# Minibinder mutants against a Microbacteriaceae tail terminator

The target is the tail terminator from Microbacteriaceae.

Target sequence: MADPLVIDSDLELFLTTWYRQALAARPEPVCAGVEVDNKEPSTGMFPARLLVIRDDGGPATSAVTGERSVGFTVLAGSKLAPKDANDLIRIVLALVVQIPGPDVPGQSPRNPVSAVLERNGPFSVVEEQDRARRFATVTFAVTPEPL

Starting binder sequence: MTLRELLEKYLAAPDYSEEFQELGVQVHEEGKKVKDEKEQLAILLAIQYQNYKLEPEFEGKITPEDIIAILN

Predicted complex (target, then binder):
């Protein structure tokens, strides 16, 4: 068989796991107690600092690699005091360059990211609620996971 | 740069270095262009080597030299 059976990686789960560990390891106070999830709370009761990671998908580009656009949303501070949101999204984006690399044995899911292709943002987002919101996107090169 | 030269540099690049990041982009872009099955396989294995080289089921199974030899 020219193409062994492979499946798309769970990039959202990988990235949420990766960022929980990466932010917990940071010494900056704004990184303390950051919740990381793939969705916002349905009740509108937001934690003090929240990072939401959404895989927006992307085309398969070849038999050997794909591209995935990922949205990063930070909710922190307030509209009148947005410093925590500004600082946190900048740290989140600075950490992106550390994502490509060898998988950490024993951590699940395995790291499918082989390169960072593009970064856009951060952007301020108009809010109906008081928390400051910052949004960015990153396009990753990803490899399929062998079964 | 030839595909062989690109992959040799990519496989030798230090983990988490700026060089590794730049070469990773170039390897991705080359993977989009290449149609030859041997070239496709070499690119795939180079990416998987760098991503999974520390996993017990992959460690020591294939070497950078084995990958480059696909292009011979």
């Amino acid at each position: 068989m020219a193409d062994p059976l492979v499946i798309d990686s769970d990039l959202e789960l990988f990235l949420t796991t990766w960022y929980r560990q990466a932010l917990a390891a940071r010494p900056e106070p704004v990184c303390a107690g950051v919740e990381v999830d793939n969705k916002e709370p349905s009740t509108g009761m937001f934690p003090a600092r929240l990072l939401v990671i959404r895989d927006d998908g992307g085309p398969a580009t070849s038999a050997v690699t794909g591209e995935r656009s990922v949205g990063f949303t930070v909710l922190a501070g307030s509209k009148l005091a947005p410093k925590d949101a500004n600082d946190l999204i900048r740290i989140v984006l600075a950490l992106v360059v550390q994502i490509p690399g060898p998988d950490v044995p024993g951590q699940s899911p395995r790291n499918p990211v082989s390169a960072v292709l593009e970064r856009n943002g951060p952007f301020s987002v108009v809010e109906e609620q008081d928390r400051a919101r910052r949004f960015a996107t990153v396009t990753f090169a990803v490899t399929p996971e062998p079964l | 740069m030839t595909l062989r030269e690109l992959l040799e540099k990519y496989l030798a690049a230090p983990d988490y270095s700026e060089e590794f990041q730049e070469l990773g982009v170039q390897v991705h872009e080359e993977g989009k262009k290449v149609k030859d099955e041997k070239e496709q396989l070499a690119i795939l294995l180079a990416i998987q080597y760098q991503n999974y080289k520390l996993e017990p089921e992959f460690e020591g199974k294939i070497t950078p030299e084995d990958i480059i030899a696909i292009l011979n």

All structures and outcomes here come from comparing computer predictions of the complex, not from measurements.

## Phe58→Asn

Replacing the binder's loop residue Phe58 with Asn leaves predicted binding about the same. The ring only grazes target Arg110 and Pro146, so there is probably little to lose when Asn makes no lasting contact. The starting design remains the baseline.

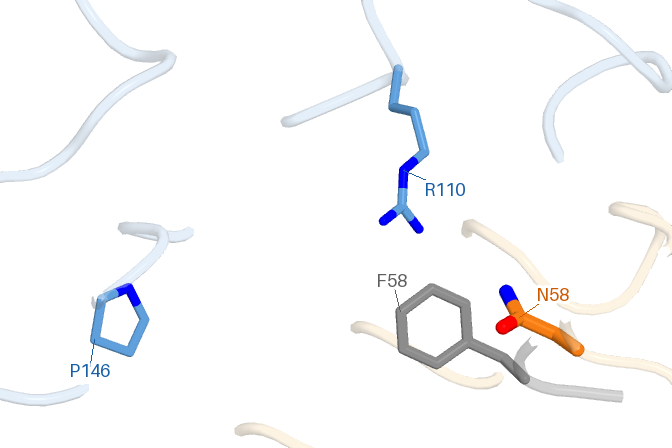
Phe58→Asn, with the old side chain in gray, the new one in orange, and target Arg110 and Pro146 in blue. Dashes in these pictures mark polar contacts in a single prediction; the discussion ignores those that don't recur across predictions.

## His28→Asp

With His28→Asp in the binder's second helix, predicted binding is far weaker. His28 hydrogen-bonds to target Thr65 and Glu67 and lies against Leu117 and Ala141, whereas the mutant cannot be placed reliably on the target. A likely cause is that Asp removes the ring and brings a negative charge beside Glu67. His28 stays.

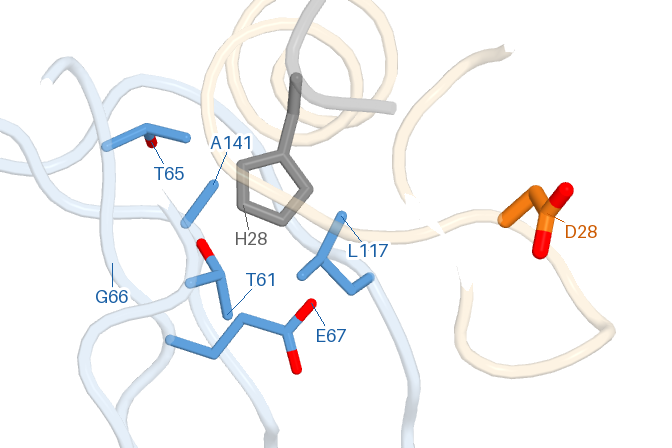
His28→Asp, overlaid on the earlier pose, near target Thr65, Glu67, Leu117 and Ala141.

## Val25→Ser and Lys32→Asn

This mutant, with Val25→Ser and Lys32→Asn in the second helix, is a poorer predicted binder. Ser25 trades a nonpolar contact with target Leu117 for a hydrogen bond to the Val116 backbone. Asn32 hydrogen-bonds to target Thr61 and Thr65 but lacks the lysine's salt bridge to Glu67. The new bonds apparently do not repay the losses, though neither change is tested alone. Both are dropped.

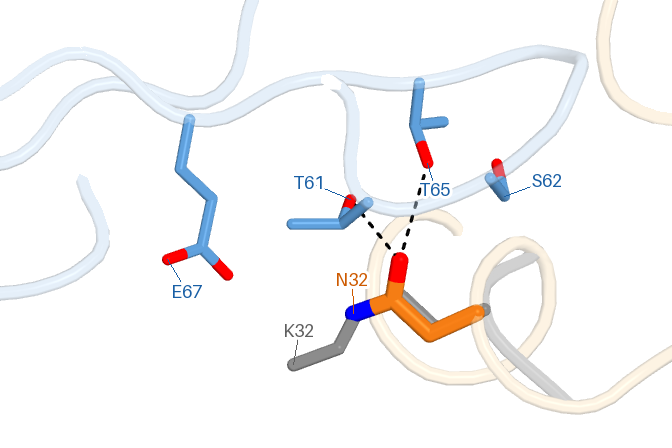
Lys32→Asn beside target Thr61, Ser62, Thr65 and Glu67.

## Ile47→Phe

Predicted affinity is higher when Ile47, in the binder's third helix, becomes Phe. Ile rests against target Thr143; Phe keeps that contact and also reaches Ser114. The broad, flat ring probably covers more of this patch of small side chains. Phe47 joins the baseline.

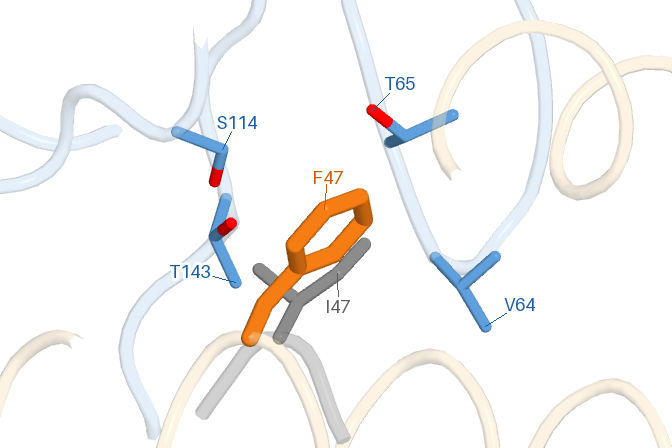
Ile47→Phe with target Val64, Thr65, Ser114 and Thr143.

## Phe47→Gln and Leu54→Val

Combining Phe47→Gln with the loop change Leu54→Val weakens predicted binding. The polar Gln47 still meets target Thr143 but loses Ser114, while Val54 shifts from target Pro102 to Asp103 and keeps Pro105. Binder His28 also loses its hold on target Thr65. New hydrogen bonds from binder Gln48 and Tyr52 to the target backbone do not appear to compensate. The cost cannot be divided between the changes, and neither is kept.

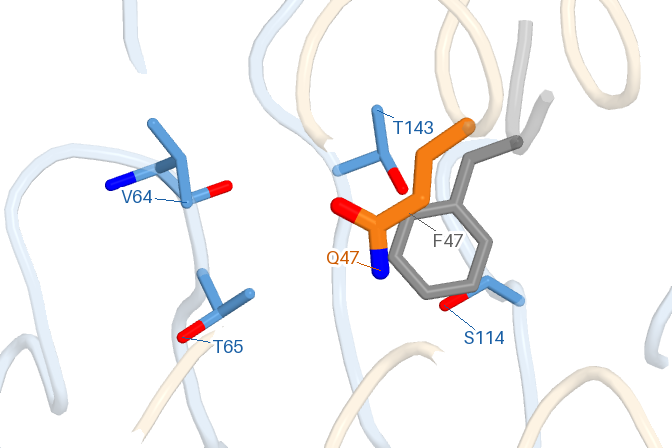
Phe47→Gln near target Val64, Thr65, Ser114 and Thr143.

## Tyr16→Asn and Leu44→Ala

Predicted affinity is essentially unchanged by Tyr16→Asn, in a binder loop, together with Leu44→Ala in the third helix. Tyr16 lies along target Gln98, Gly101 and Pro102 and hydrogen-bonds to the Pro102 backbone, while Asn only brushes Gln98 and Pro100. Ala44 still touches target Val64, as Leu does. Neither large side chain seems essential, although opposing effects could cancel. The baseline keeps Tyr16 and Leu44.

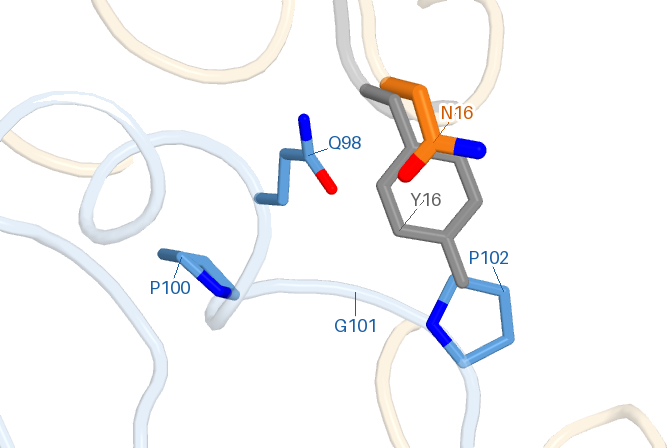
Tyr16→Asn alongside target Gln98, Pro100, Gly101 and Pro102.

## Lys32→Ala

Trimming binder Lys32 to Ala gives a comparable predicted binder. Contact with target Thr61 survives, but the salt bridge to Glu67 goes. Binder Glu29 also ceases to sit close to Glu67, so reduced repulsion may offset the loss, or the bridge may simply be worth little. The change is not carried forward.

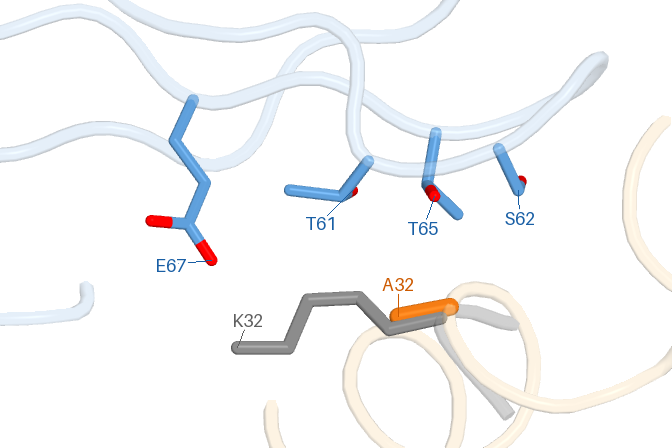
Lys32→Ala with target Thr61, Ser62, Thr65 and Glu67.

## Asn51→Tyr

Asn51→Tyr, in the third helix, makes predicted affinity much lower. The small amide of Asn hydrogen-bonds to the backbone of target Asn111 and Val113. Tyr bonds instead to Thr143 and the backbone of Pro112 and Ser114, and presses against that stretch, while binder Glu57 loses its salt bridge to target Arg110. Despite its new contacts, the bulky ring may disturb how the neighboring binder loop sits. Asn51 is retained.

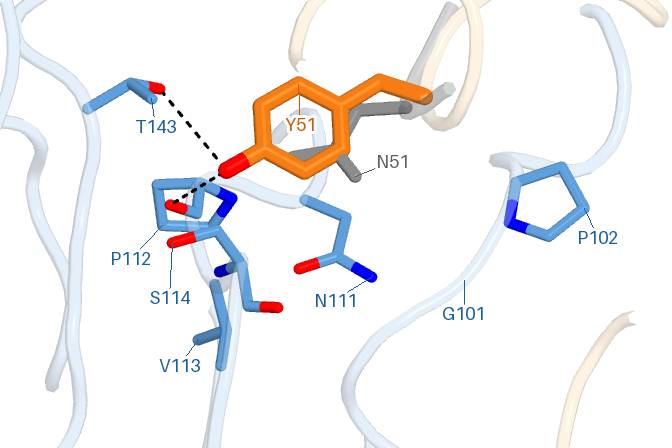
Asn51→Tyr among target residues including Asn111, Pro112, Val113, Ser114 and Thr143.

## Phe58→Val

Predicted binding is weaker with Val in place of binder Phe58. In the current baseline the ring rests against target Arg110, a firmer contact than in the starting design, and Val has no stable partner. Losing an aromatic face against arginine may explain the cost, and the looser contact earlier may explain why Asn is tolerated there. The baseline is unchanged.

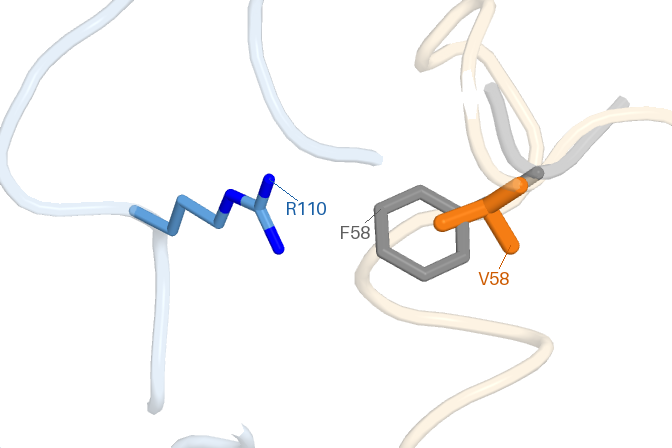
Phe58→Val next to target Arg110.

## His28→Gln

The His28→Gln mutant is a far poorer predicted binder. Gln preserves the hydrogen bond to target Thr65 and the contacts with Leu117 and Ala141, but no longer engages Glu67. Farther away, binder Asn51 and Glu55 lose hydrogen bonds to target Val113 and Gly106, respectively. Taken with the Asp result, this suggests that the site needs histidine's combination of a flat ring and bonding to both Thr65 and Glu67. The change is discarded.

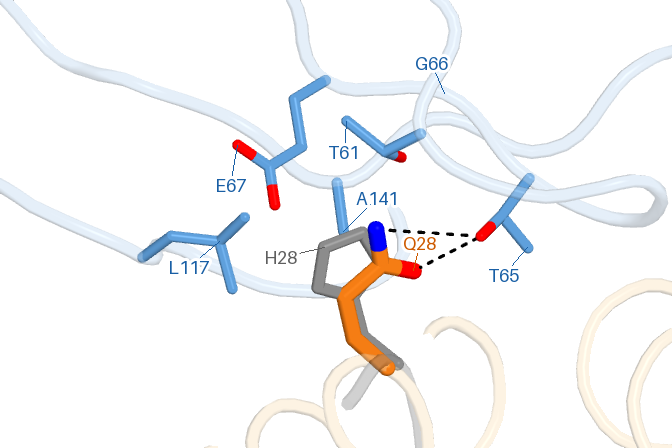
His28→Gln near target Thr65, Glu67, Leu117 and Ala141.

## Lys32→Leu

Lys32→Leu makes little difference to predicted binding. Leu leans on target Thr65, replacing the lysine's contact with Thr61 and its salt bridge to Glu67. As with Ala, binder Glu29 is no longer close to the like-charged Glu67, and the bridge again looks dispensable. Lys32 remains in the baseline.

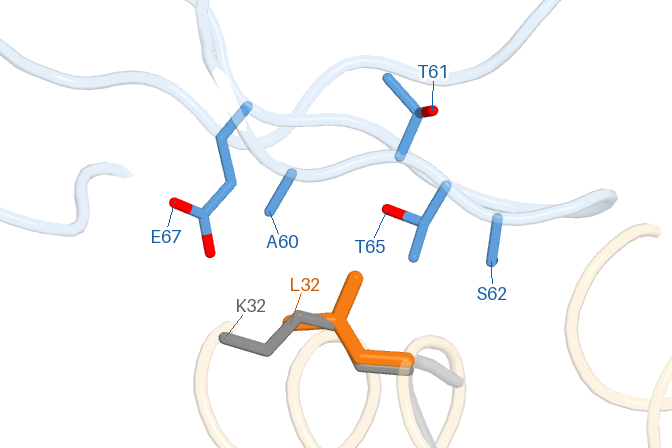
Lys32→Leu beside target Ala60, Thr61, Ser62, Thr65 and Glu67.

## Leu54→Trp

Enlarging the binder's loop residue Leu54 to Trp lowers predicted affinity. Both side chains sit against target Pro102 and Pro105, so the contacts do not explain the difference. Leu54 is kept.

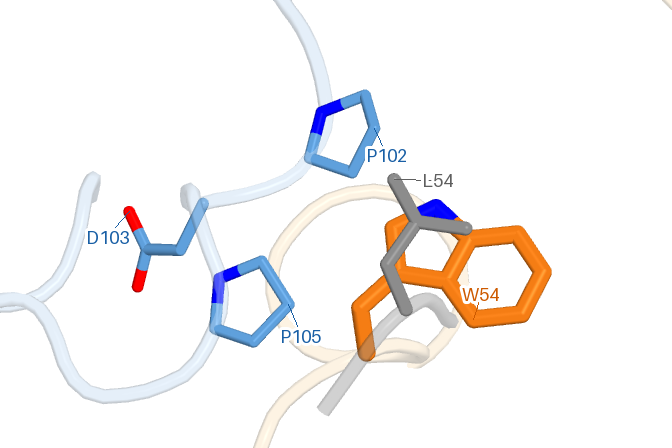
Leu54→Trp with target Pro102, Asp103 and Pro105.

## Phe58→Ser

Changing Phe58 to Ser yields a poorer predicted binder. Like Val, the small polar Ser fails to replace the ring's contact with target Arg110. In the same binder loop, Glu57 loses its salt bridge to Arg110 and Glu55 its hydrogen bond to the target Gly106 backbone. Phe58 may therefore help position this loop in the baseline, where it stays.

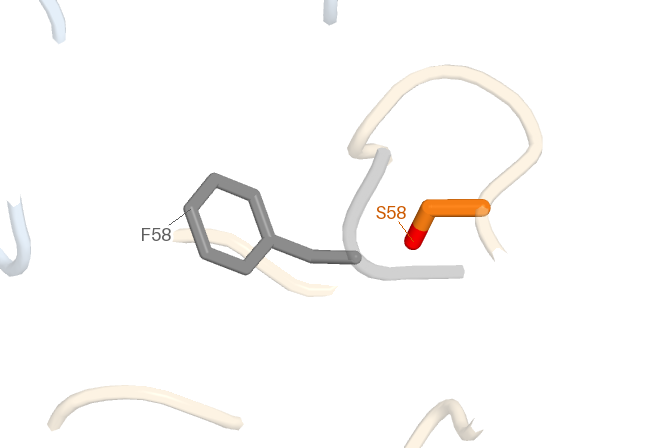
Phe58→Ser, with the old binder overlaid on the new pose and no target residue near enough to draw.

## Gln50→Lys

Predicted binding is stronger with Gln50→Lys in the third helix. Both residues only skim target Gly101 and Pro102, and Lys forms no salt bridge with the target, so its own contacts do not account for the gain. The effect may be indirect, since neighboring binder Asn51 gains a hydrogen bond to the Gly101 backbone. Lys50 is carried forward alongside Phe47.

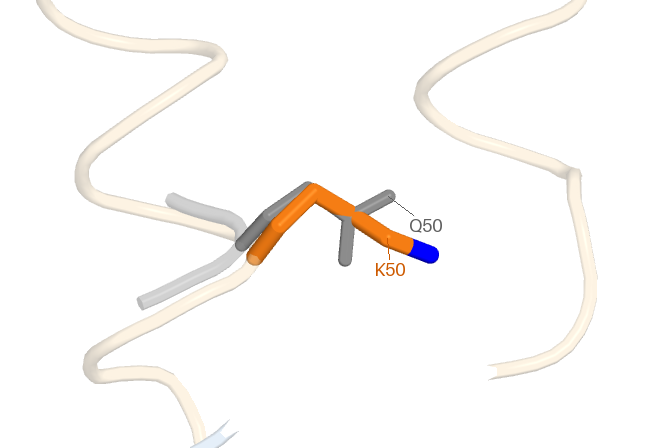
Gln50→Lys, with no target residue near enough to draw.

## Glu57→Val

When the binder's loop residue Glu57 becomes Val, predicted affinity is far lower. Glu pairs with the positive charge of target Arg110, while the short, neutral Val finds no lasting contact. Binder Asn51 and Tyr52 also lose hydrogen bonds to the backbone of target Gly101 and Asn111, respectively, which suggests that the salt bridge steadies this whole region. Glu57 stays.

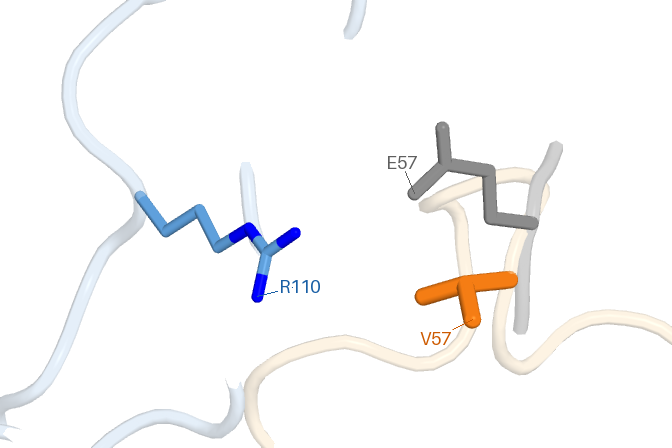
Glu57→Val and target Arg110, with the old binder overlaid on the new pose.

## Phe47→Ile

Returning binder Phe47 to Ile weakens predicted binding. Here both residues touch target Ser114 and Thr143, so merely reaching Ser114 cannot explain the preference for Phe. The ring may fit the surface more fully, though the contacts do not settle this. The baseline retains Phe47.

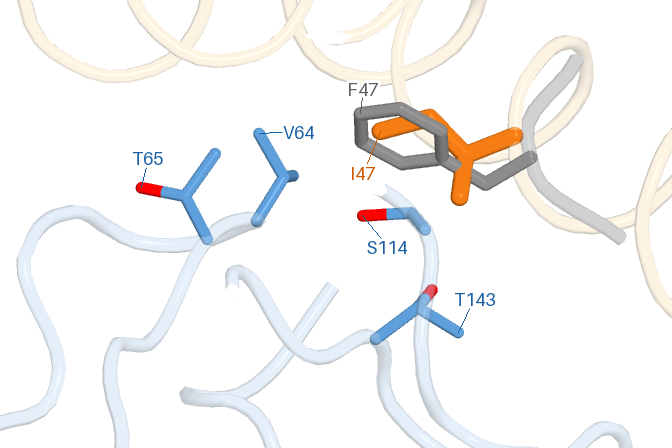
Phe47→Ile with target Val64, Thr65, Ser114 and Thr143.

## Tyr16→His and Gln21→Asn

The loop change Tyr16→His, paired with Gln21→Asn in the second helix, gives a better predicted binder. His16 keeps the tyrosine's contacts with target Gly101 and Pro102, including the backbone hydrogen bond, and adds bonds to the backbone of Gln98 and Pro100. The shorter Asn21 moves its hydrogen bond from the backbone of target Val97 to that of Val116 and nestles against both valines.

Elsewhere, binder Glu18 gains contact with target Val97, while binder Asn51 loses its backbone pairing with target Asp103 and binder Leu54 leaves target Pro105. The compact polar side chains probably suit the exposed target backbone better, but neither change can be credited alone. Both are kept.

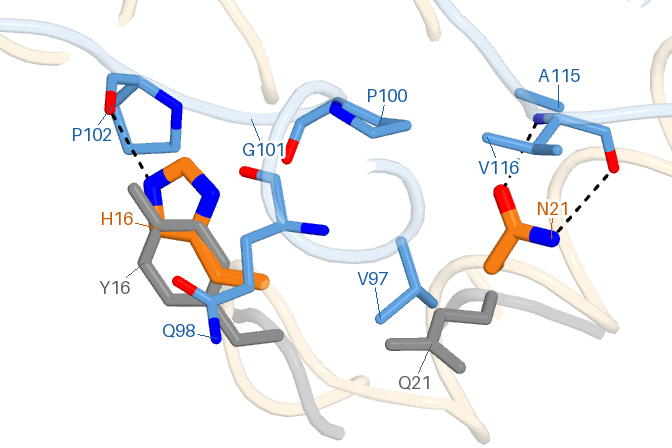
Tyr16→His and Gln21→Asn near target Val97, Gln98, Pro100, Gly101, Pro102 and Val116.

## Tyr16→His, Gln21→Asn, Ile47→Phe and Gln50→Lys together

The best design carries these four changes. Its predicted binding is far stronger than that of the starting design, and its interface is modelled with confidence.

Final binder sequence: MTLRELLEKYLAAPDHSEEFNELGVQVHEEGKKVKDEKEQLAILLAFQYKNYKLEPEFEGKITPEDIIAILN

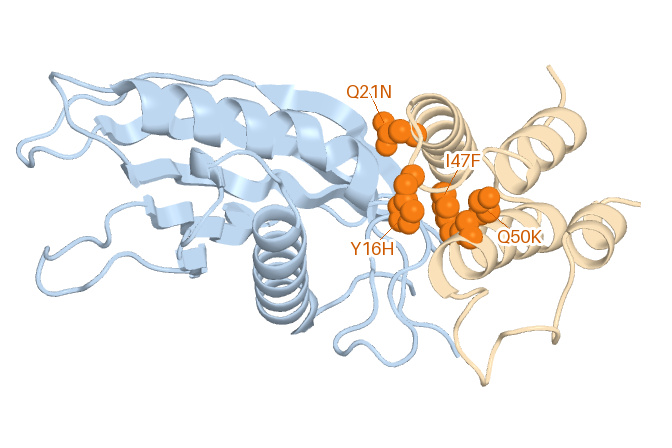
The whole final complex, with the target in pale blue, the binder in pale orange and the side chains that differ from the start as orange spheres.

## What this target wants from a binder

The predictions most strongly favor keeping three binder residues. His28 links target Thr65 and Glu67 while lying against Leu117 and Ala141, and neither Asp nor Gln substitutes for it. Asn51 offers a small amide to the backbone of target Gly101, Asn111 and Val113. Glu57 supplies a negative charge for target Arg110. Salt bridges are not equally valuable, however: the one from binder Lys32 can be given up for Ala or Leu at little predicted cost.

Around these residues, the predictions favor Phe at binder position 47, over target Ser114 and Thr143, and Phe at 58 where it can lie against target Arg110. They prefer Leu to Trp at 54, beside target Pro102, and Lys to Gln at 50, for unclear reasons. Binder His16 and Asn21 are favored as a pair, both bonding to target backbone.

The changes to avoid, by these predictions, are replacing His28, removing the charge at 57, putting a large aromatic at 51 or 54, and giving up the ring at 47 or, with Phe47 present, at 58. New hydrogen bonds alone are a poor guide, since several mutants gain them and still have lower predicted affinity.